# A helical minibinder against an HPt domain

An aspartate sits where a hydrophobic patch meets an acidic stretch of helix on the target, an HPt domain-containing protein from Alphaproteobacteria. Every structure and binding outcome here comes from prediction, not measurement.

Target sequence: MSDMLCEETLNELVEQVGAELVATLLVDLADDAGGRVANMQNLLAANDMDELRKEAHTLKSSTGTLGLTLLSEQAAIIERKLVTGEGPEVAPIVPELTKLLEDGLAAANIWIADKV

Starting minibinder: GEEERERRRERLRRRREKRFERIFEEFDEEVESADGDEEDIRELERLVSQLRLMFRLYASQFASDAEYIREVERRLEKARRKYDKDRRKAEESR

Predicted structure:
């Protein structure tokens, strides 16, 4: 639970912007990230490494900003390997993103329930 | 498919745009109603923090709105400078 979601990050955001907006942004992330992870699997299968890198960058940024630290770290690894020309090395990582997202969002939903 | 993914992205864009616009409207309303006390400054700071966070998360969507973000930040900075000056004057006068 704590490894999937950095509550310190979220609590700092609540102090800055309020719990209602943070909860809203987490729901928006849930709507967006599922499609993004599914698209990354399709891009890997199509060997479209440029678009895969762009999706990884966006996933890294959005999940990291909202405290889904494990998923953000994996997205960062994917992005780095694609930048350095190590594209084939992302193949074992990309399929794991769905589970990490599911776990991170489950932790986020618990966090939201405690704050509202 | 591809059309379904684009429609979902478009819905997300519109939802984010509406929220961004509402925060701008709340900032403008707060600036007009603010009388310069500490609570007013804290509320303005919260609204600017909300805009900054949304811009950080969705920068590619709001790139054309960067001028508005800079204007809001300038207005916050002006309000903060006025608050700081008024507080210093009060401390010097007792």
């Amino acid at each position: 639970m704590s490894d999937m979601l950095c509550e310190e990050t979220l609590n700092e955001l609540v102090e800055q912007v309020g719990a209602e907006l943070v909860a809203t942004l987490l729901v928006d992330l849930a709507d967006d990230a599922g499609g993004r992870v599914a698209n990354m699997q399709n891009l890997l299968a199509a060997n479209d490494m440029d678009e895969l890198r762009k999706e990884a960058h966006t996933l890294k940024s959005s999940t990291g900003t909202l405290g889904l630290t494990l998923l953000s770290e994996q997205a960062a690894i994917i992005e780095r390997k694609l930048v350095t020309g190590e594209g084939p090395e992302v193949a074992p990582i990309v399929p794991e993103l769905t589970k990490l997202l599911e776990d991170g969002l489950a932790a986020a939903n618990i966090w939201i329930a405690d704050k509202v | 498919g591809e059309e379904e993914r684009e429609r979902r992205r478009e819905r997300l864009r519109r939802r984010r745009e509406k929220r961004f616009e509402r925060i701008f409207e709340e900032f403008d309303e707060e600036v007009e109603s603010a009388d310069g006390d500490e609570e007013d400054i804290r509320e303005l700071e919260r609204l600017v923090s909300q805009l900054r966070l949304m811009f950080r998360l969705y920068a590619s969507q709001f790139a054309s709105d960067a001028e508005y973000i800079r204007e809001v930040e300038r207005r916050l900075e002006k309000a903060r400078r006025k608050y700081d000056k008024d507080r210093r004057k009060a401390e010097e006068s007792r």

On binder helix 1, R15 forms salt bridges with target D28 and D31, and R16 with target D28 and D32. Helix 2 sets L53 and L57 against the patch around target L25, and Y58, just beyond it, hydrogen-bonds to target D28.

Each variant is made from and compared with the reference, the best design so far. Residues belong to the binder unless marked as the target's.

## Helix 1 arginines and the helix 2 face

If we introduce R8->K + R15->K + Q50->L + R56->K, we see much looser predicted binding. The binder shifts pose, and neither K8 nor K15 holds a contact. L50 rests on target V17 and L25 but cannot make glutamine's hydrogen bond to the target V17 backbone, while position 56 moves from target T65 to T58. The lost polar contacts may have helped orient the binder.

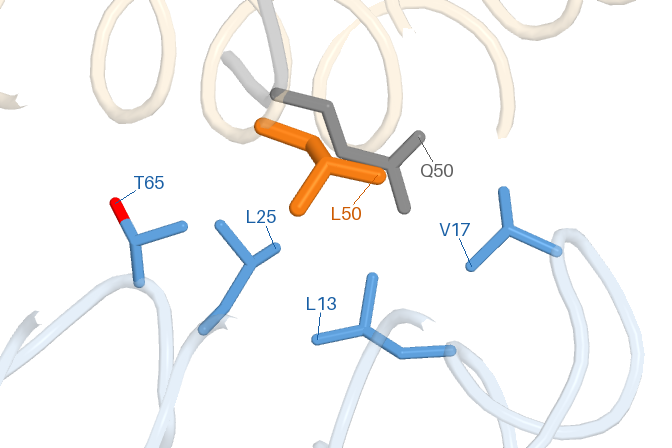
Q50->L near target V17 and L25, with the old binder laid onto the new pose, the old side chain gray, the new one orange and target residues blue. Dashes in these pictures mark polar contacts in a single prediction; a bond that most other predictions lack is treated as absent in the text.

The predicted binding outlook for R16->Q + R56->F + S64->K + A90->E is strongly negative. Glutamine at 16 replaces the salt bridges with a neutral hydrogen bond to target D28, and Y58 loses its hold on target L25 and D28. F56 still meets target T65, and positions 64 and 90 lie outside the interface, so the damage probably centers on target D28.

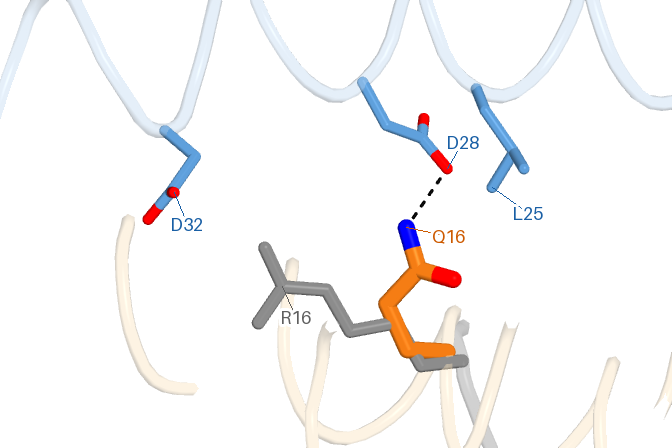
R16->Q beside target L25, D28 and D32.

For R9->H + L53->Y, predicted binding to the target is far lower. R9 only grazes target N39 and E55, whereas L53 nestles among target L13, V17 and L25. Tyrosine may be too bulky and polar there, but the variant has no reliable pose to confirm it.

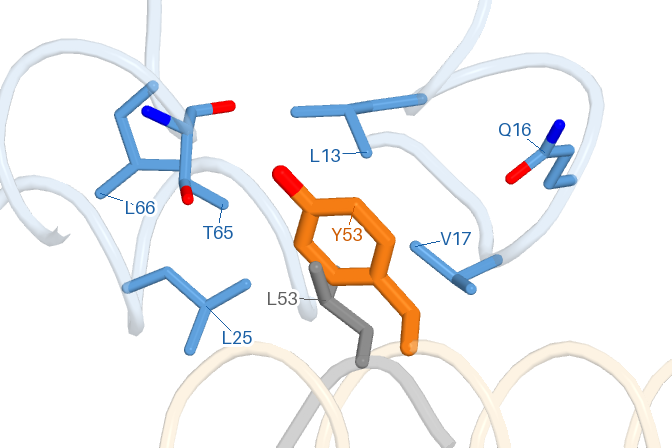
L53->Y among target L13, V17 and L25.

L12->K + Y58->Q appears highly detrimental to modelled binding, and the binder's placement becomes uncertain. In the reference, L12 lies against target D31 and D32, while Y58 spans target L25 and D28. Lysine's charge might suit the aspartates, but glutamine lacks the ring and reach that let tyrosine serve both surfaces.

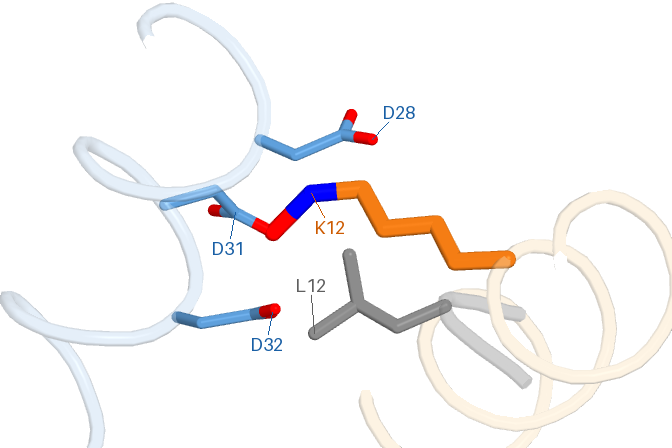
L12->K beside target D28, D31 and D32.

The predicted binding change for R9->A + R15->H + Q50->W + Y58->N is a large decrease. No dependable pose emerges. The swaps remove R15's charge, Q50's hydrogen-bonding amide and Y58's ring, and any of these losses could contribute.

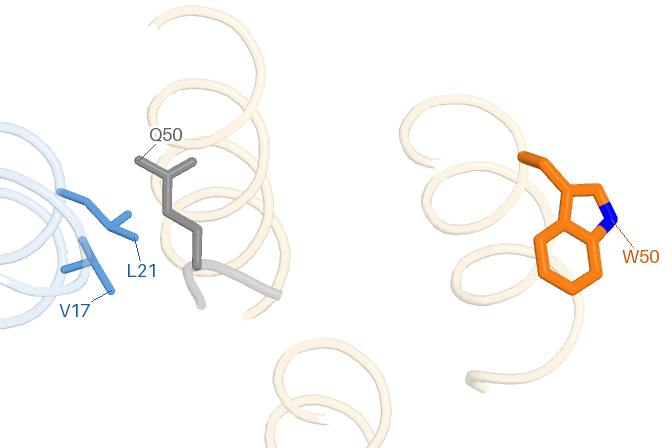
Q50->W near target V17 and L21, with the variant laid onto the reference pose.

## The start of helix 1

If we introduce R5->T + R9->Q, we see tighter predicted binding. T5 gives up only a glancing contact with target N42. Position 9 goes from brushing target N39 and E55 to hydrogen-bonding with target D32, and R11 gains a salt bridge to target D31. Better engagement of the acidic stretch plausibly explains the gain, though neither swap is tested alone. Both carry forward into the new reference.

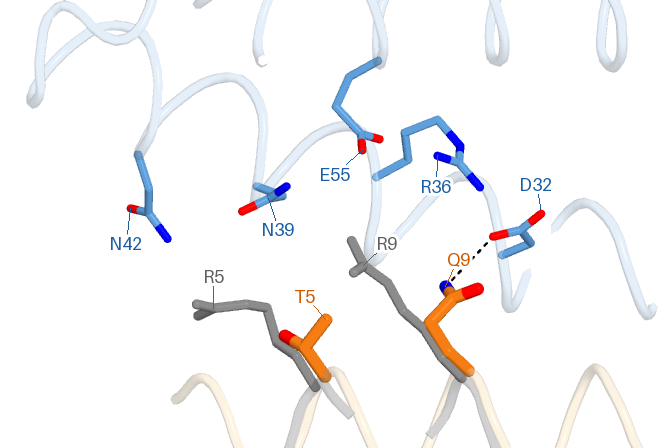
R5->T + R9->Q near target D32, R36, N39, N42 and E55.

## The hydrophobic patch and its acidic border

The predicted binding outlook for R19->A + S49->Q is negative. Alanine loses R19's packing against target L21, while Q49 lies against target Q16 as serine does. R15 gains a salt bridge to target D28, apparently too little to compensate.

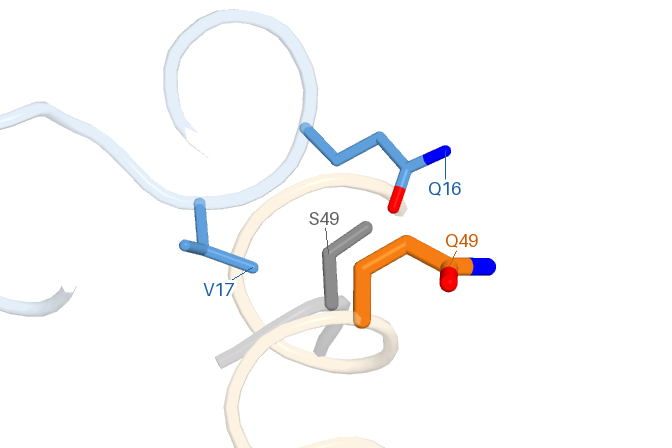
S49->Q beside target Q16 and V17.

For R15->P + R16->Y + R46->I + L53->S, computed binding is far lower, with no trustworthy pose. The salt-bridging arginines at 15 and 16 are gone, as is the one resting on target V17. Proline may also distort helix 1, and serine is probably too small and polar for L53's hydrophobic seat.

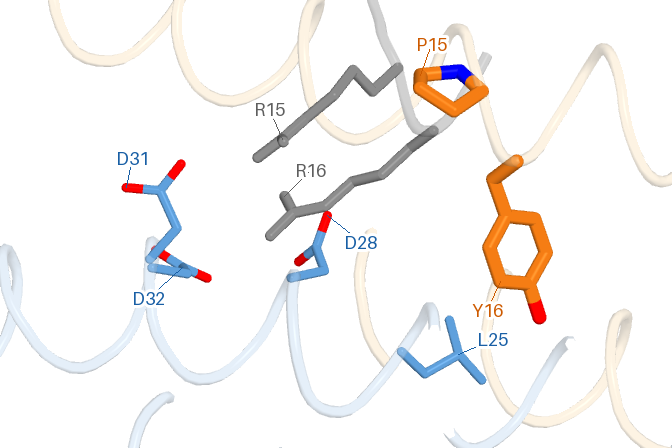
R15->P + R16->Y near target D28, D31 and D32, with the variant laid onto the reference pose.

R11->S + L12->Y + R15->Q + L57->A appears severely detrimental to predicted binding. In the reference, R11 and R15 pair with target D31, and L57 covers target L25, T65 and L66. The new arrangement is uncertain, but losing both charge and hydrophobic bulk is a plausible cause.

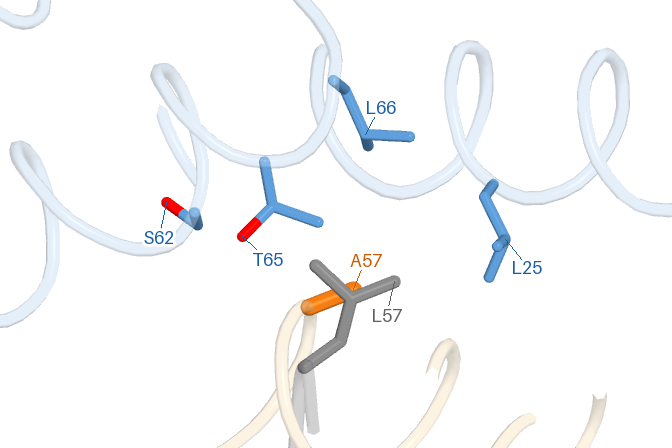
L57->A beside target L25, S62, T65 and L66.

The expected binding change for M54->Y + R56->Y is a large decrease. Y54 packs against target L25, which methionine only skims, Y56 stays on target T65, and R15 adds a salt bridge to target D28. However, L57 loses target L66. The rings may crowd that leucine, though the contacts hardly explain so large a drop.

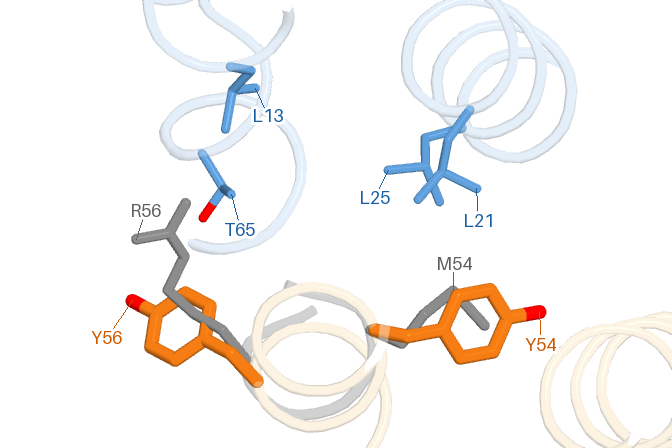
M54->Y + R56->Y near target L21, L25 and T65.

If we introduce R11->S + L53->F, we see much looser predicted binding and no settled pose. Serine cannot keep R11's salt bridge to target D31. Phenylalanine is hydrophobic like leucine, which suggests that shape also matters at 53, although the swap at 11 may share the blame.

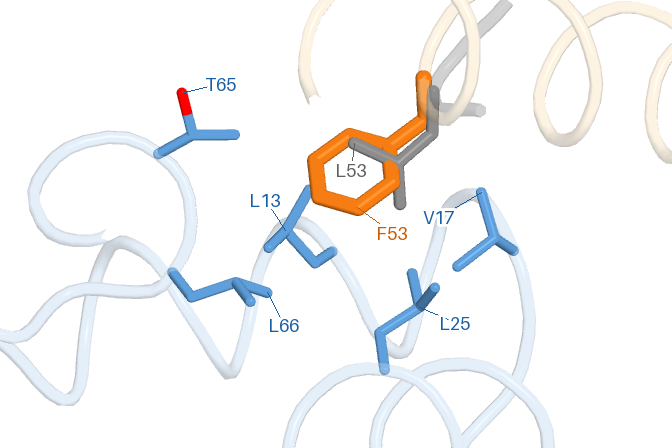
L53->F among target L13, V17 and L25.

The modelled binding outlook for R8->H + R11->N + R46->H + L53->Y is strongly negative. Mostly neutral side chains replace R8 and R11 at target D31 and R46 at target V17. The binder cannot be placed reliably, as in the earlier variants with a ring at 53.

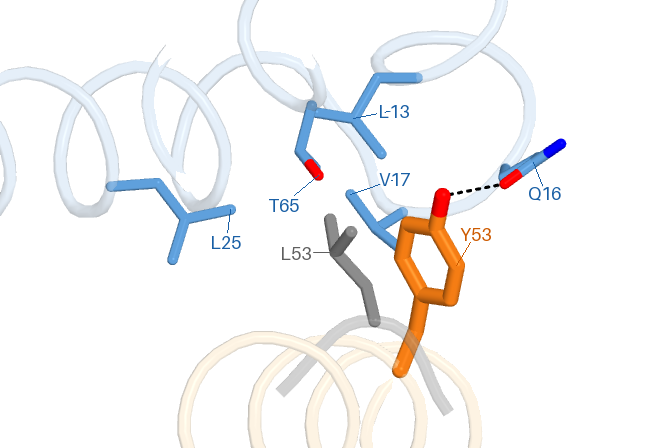
L53->Y near target L13, Q16, V17 and L25.

For R8->Y + R16->A + R19->I + Q50->G, predicted binding is far lower. Position 8 moves from target D31 to G35, A16 loses the salt bridges, and I19 only grazes target D28. G50 gives up the hydrogen bond to target V17, and S49 leaves target Q16. R15's added contacts with target D28 and D31 seem unable to offset losses on both helices.

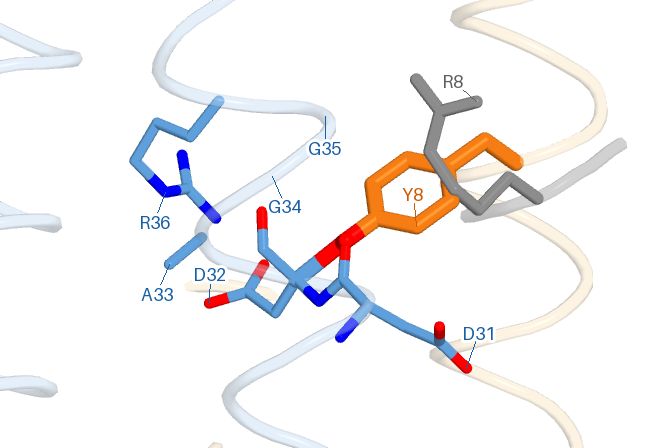
R8->Y beside target D31, G35 and R36.

## The rim of the interface

T5->Y + S49->N + L76->Y + S93->P appears beneficial to predicted binding. Where threonine makes no lasting contact, Y5 lies across target G35, R36 and N39 and hydrogen-bonds to target R36 and E55. The glycine, having no side chain, probably leaves room for the ring. N49 keeps serine's packing on target Q16 and adds a hydrogen bond to its backbone.

Q9 also reaches target R36 and R15 pairs with target D28, while R11 and L12 let go of target D31. Y76 and P93 lie outside the interface, so Y5 and N49 are the likelier contributors, though neither is isolated. All four swaps enter the new reference.

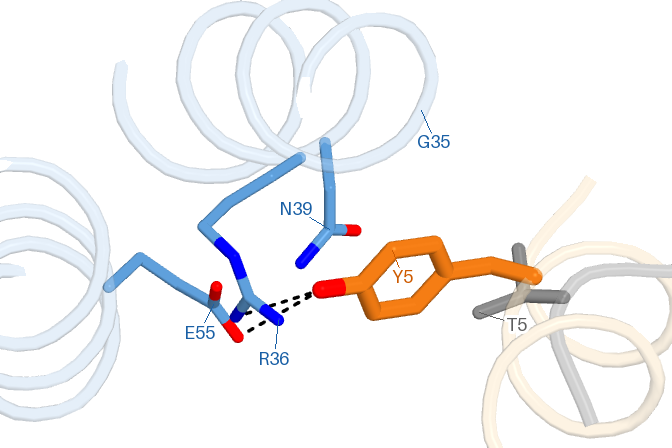
T5->Y beside target G35, R36, N39 and E55.

The predicted binding change for I41->M + R56->K is essentially none. Position 41 stays off the target, lysine rests on target T65 as arginine does, and R8 gains a hydrogen bond to the target D31 backbone. This suggests that R56->K was not the main problem in the first variant. Neither swap is kept.

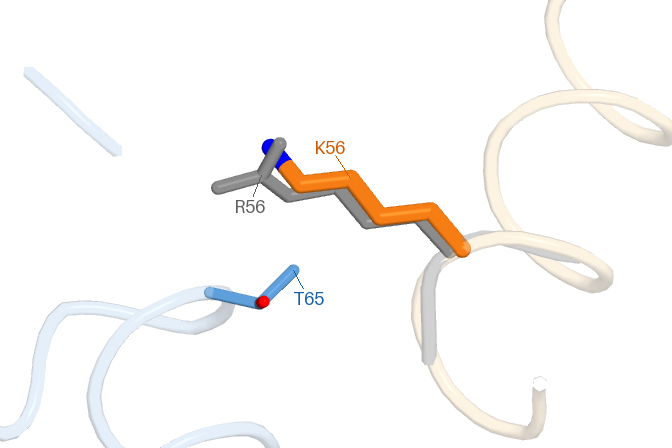
R56->K beside target T65.

## The center of the interface

If we introduce R8->V + R16->H + L53->K + L57->Q, we see much looser predicted binding, with no reliable pose. Histidine is a poor substitute in R16's salt bridges. Lysine and glutamine replace the leucines around target L25, where burying charged or polar groups is likely costly.

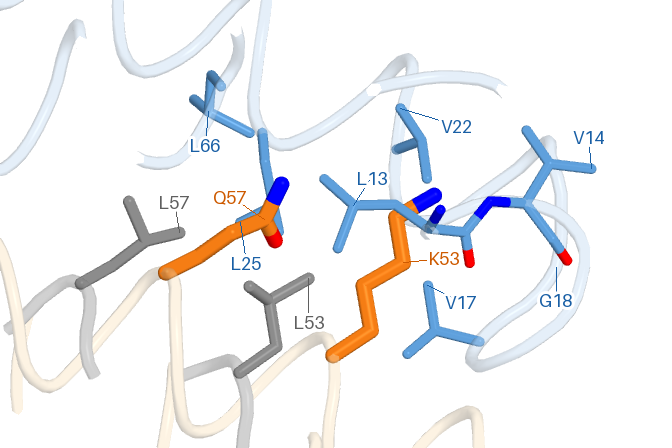
L53->K + L57->Q near target L13, V17, L25 and L66, with the variant laid onto the reference pose.

The computed binding outlook for R16->W + R19->M is negative. Tryptophan packs against target D28 and hydrogen-bonds to it, but cannot form salt bridges. M19 makes only glancing contacts where R19 rests on target T24. Q9 also loses its hydrogen bond to target D32, and Y58 its bond to target D28, suggesting that R16 supports a wider polar network.

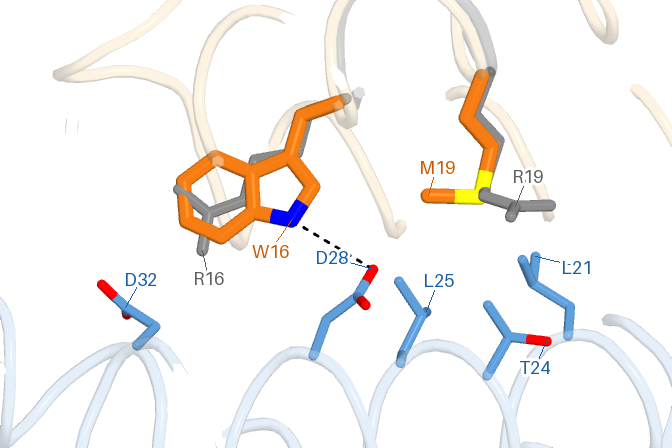
R16->W + R19->M near target T24, D28 and D32.

## The whole interface

The best design carries R5->Y + R9->Q + S49->N + L76->Y + S93->P. It is predicted to bind far better than the start, with a confidently modelled interface.

Final sequence: GEEEYERRQERLRRRREKRFERIFEEFDEEVESADGDEEDIRELERLVNQLRLMFRLYASQFASDAEYIREVERRYEKARRKYDKDRRKAEEPR

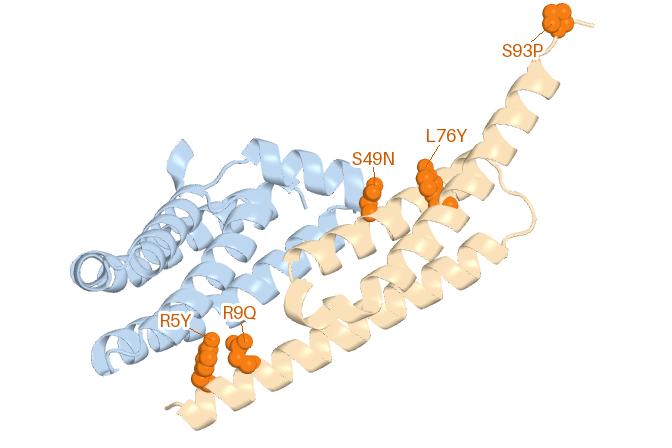
The final complex, with the target pale blue, the binder pale orange and side chains that differ from the start as orange spheres.

The predictions favor leucines at binder positions 53 and 57 against the patch of target L13, V17, L25 and L66. They favor arginines at 15 and 16 facing target D28, D31 and D32, with Y58 linking the hydrophobic and acidic surfaces. Around this center, they favor hydrogen-bonding side chains: tyrosine at 5 over target G35, glutamine at 9 between target D32 and R36, and amides at 49 and 50 for the backbone of target Q16 and V17. Position 56 accepts arginine or lysine.

Because the swaps come in groups, single-position lessons remain inferences. The pattern argues against aromatic or polar residues at 53, small or polar ones at 57, rings at 56, and giving up R15, R16, R19, Q50 or Y58.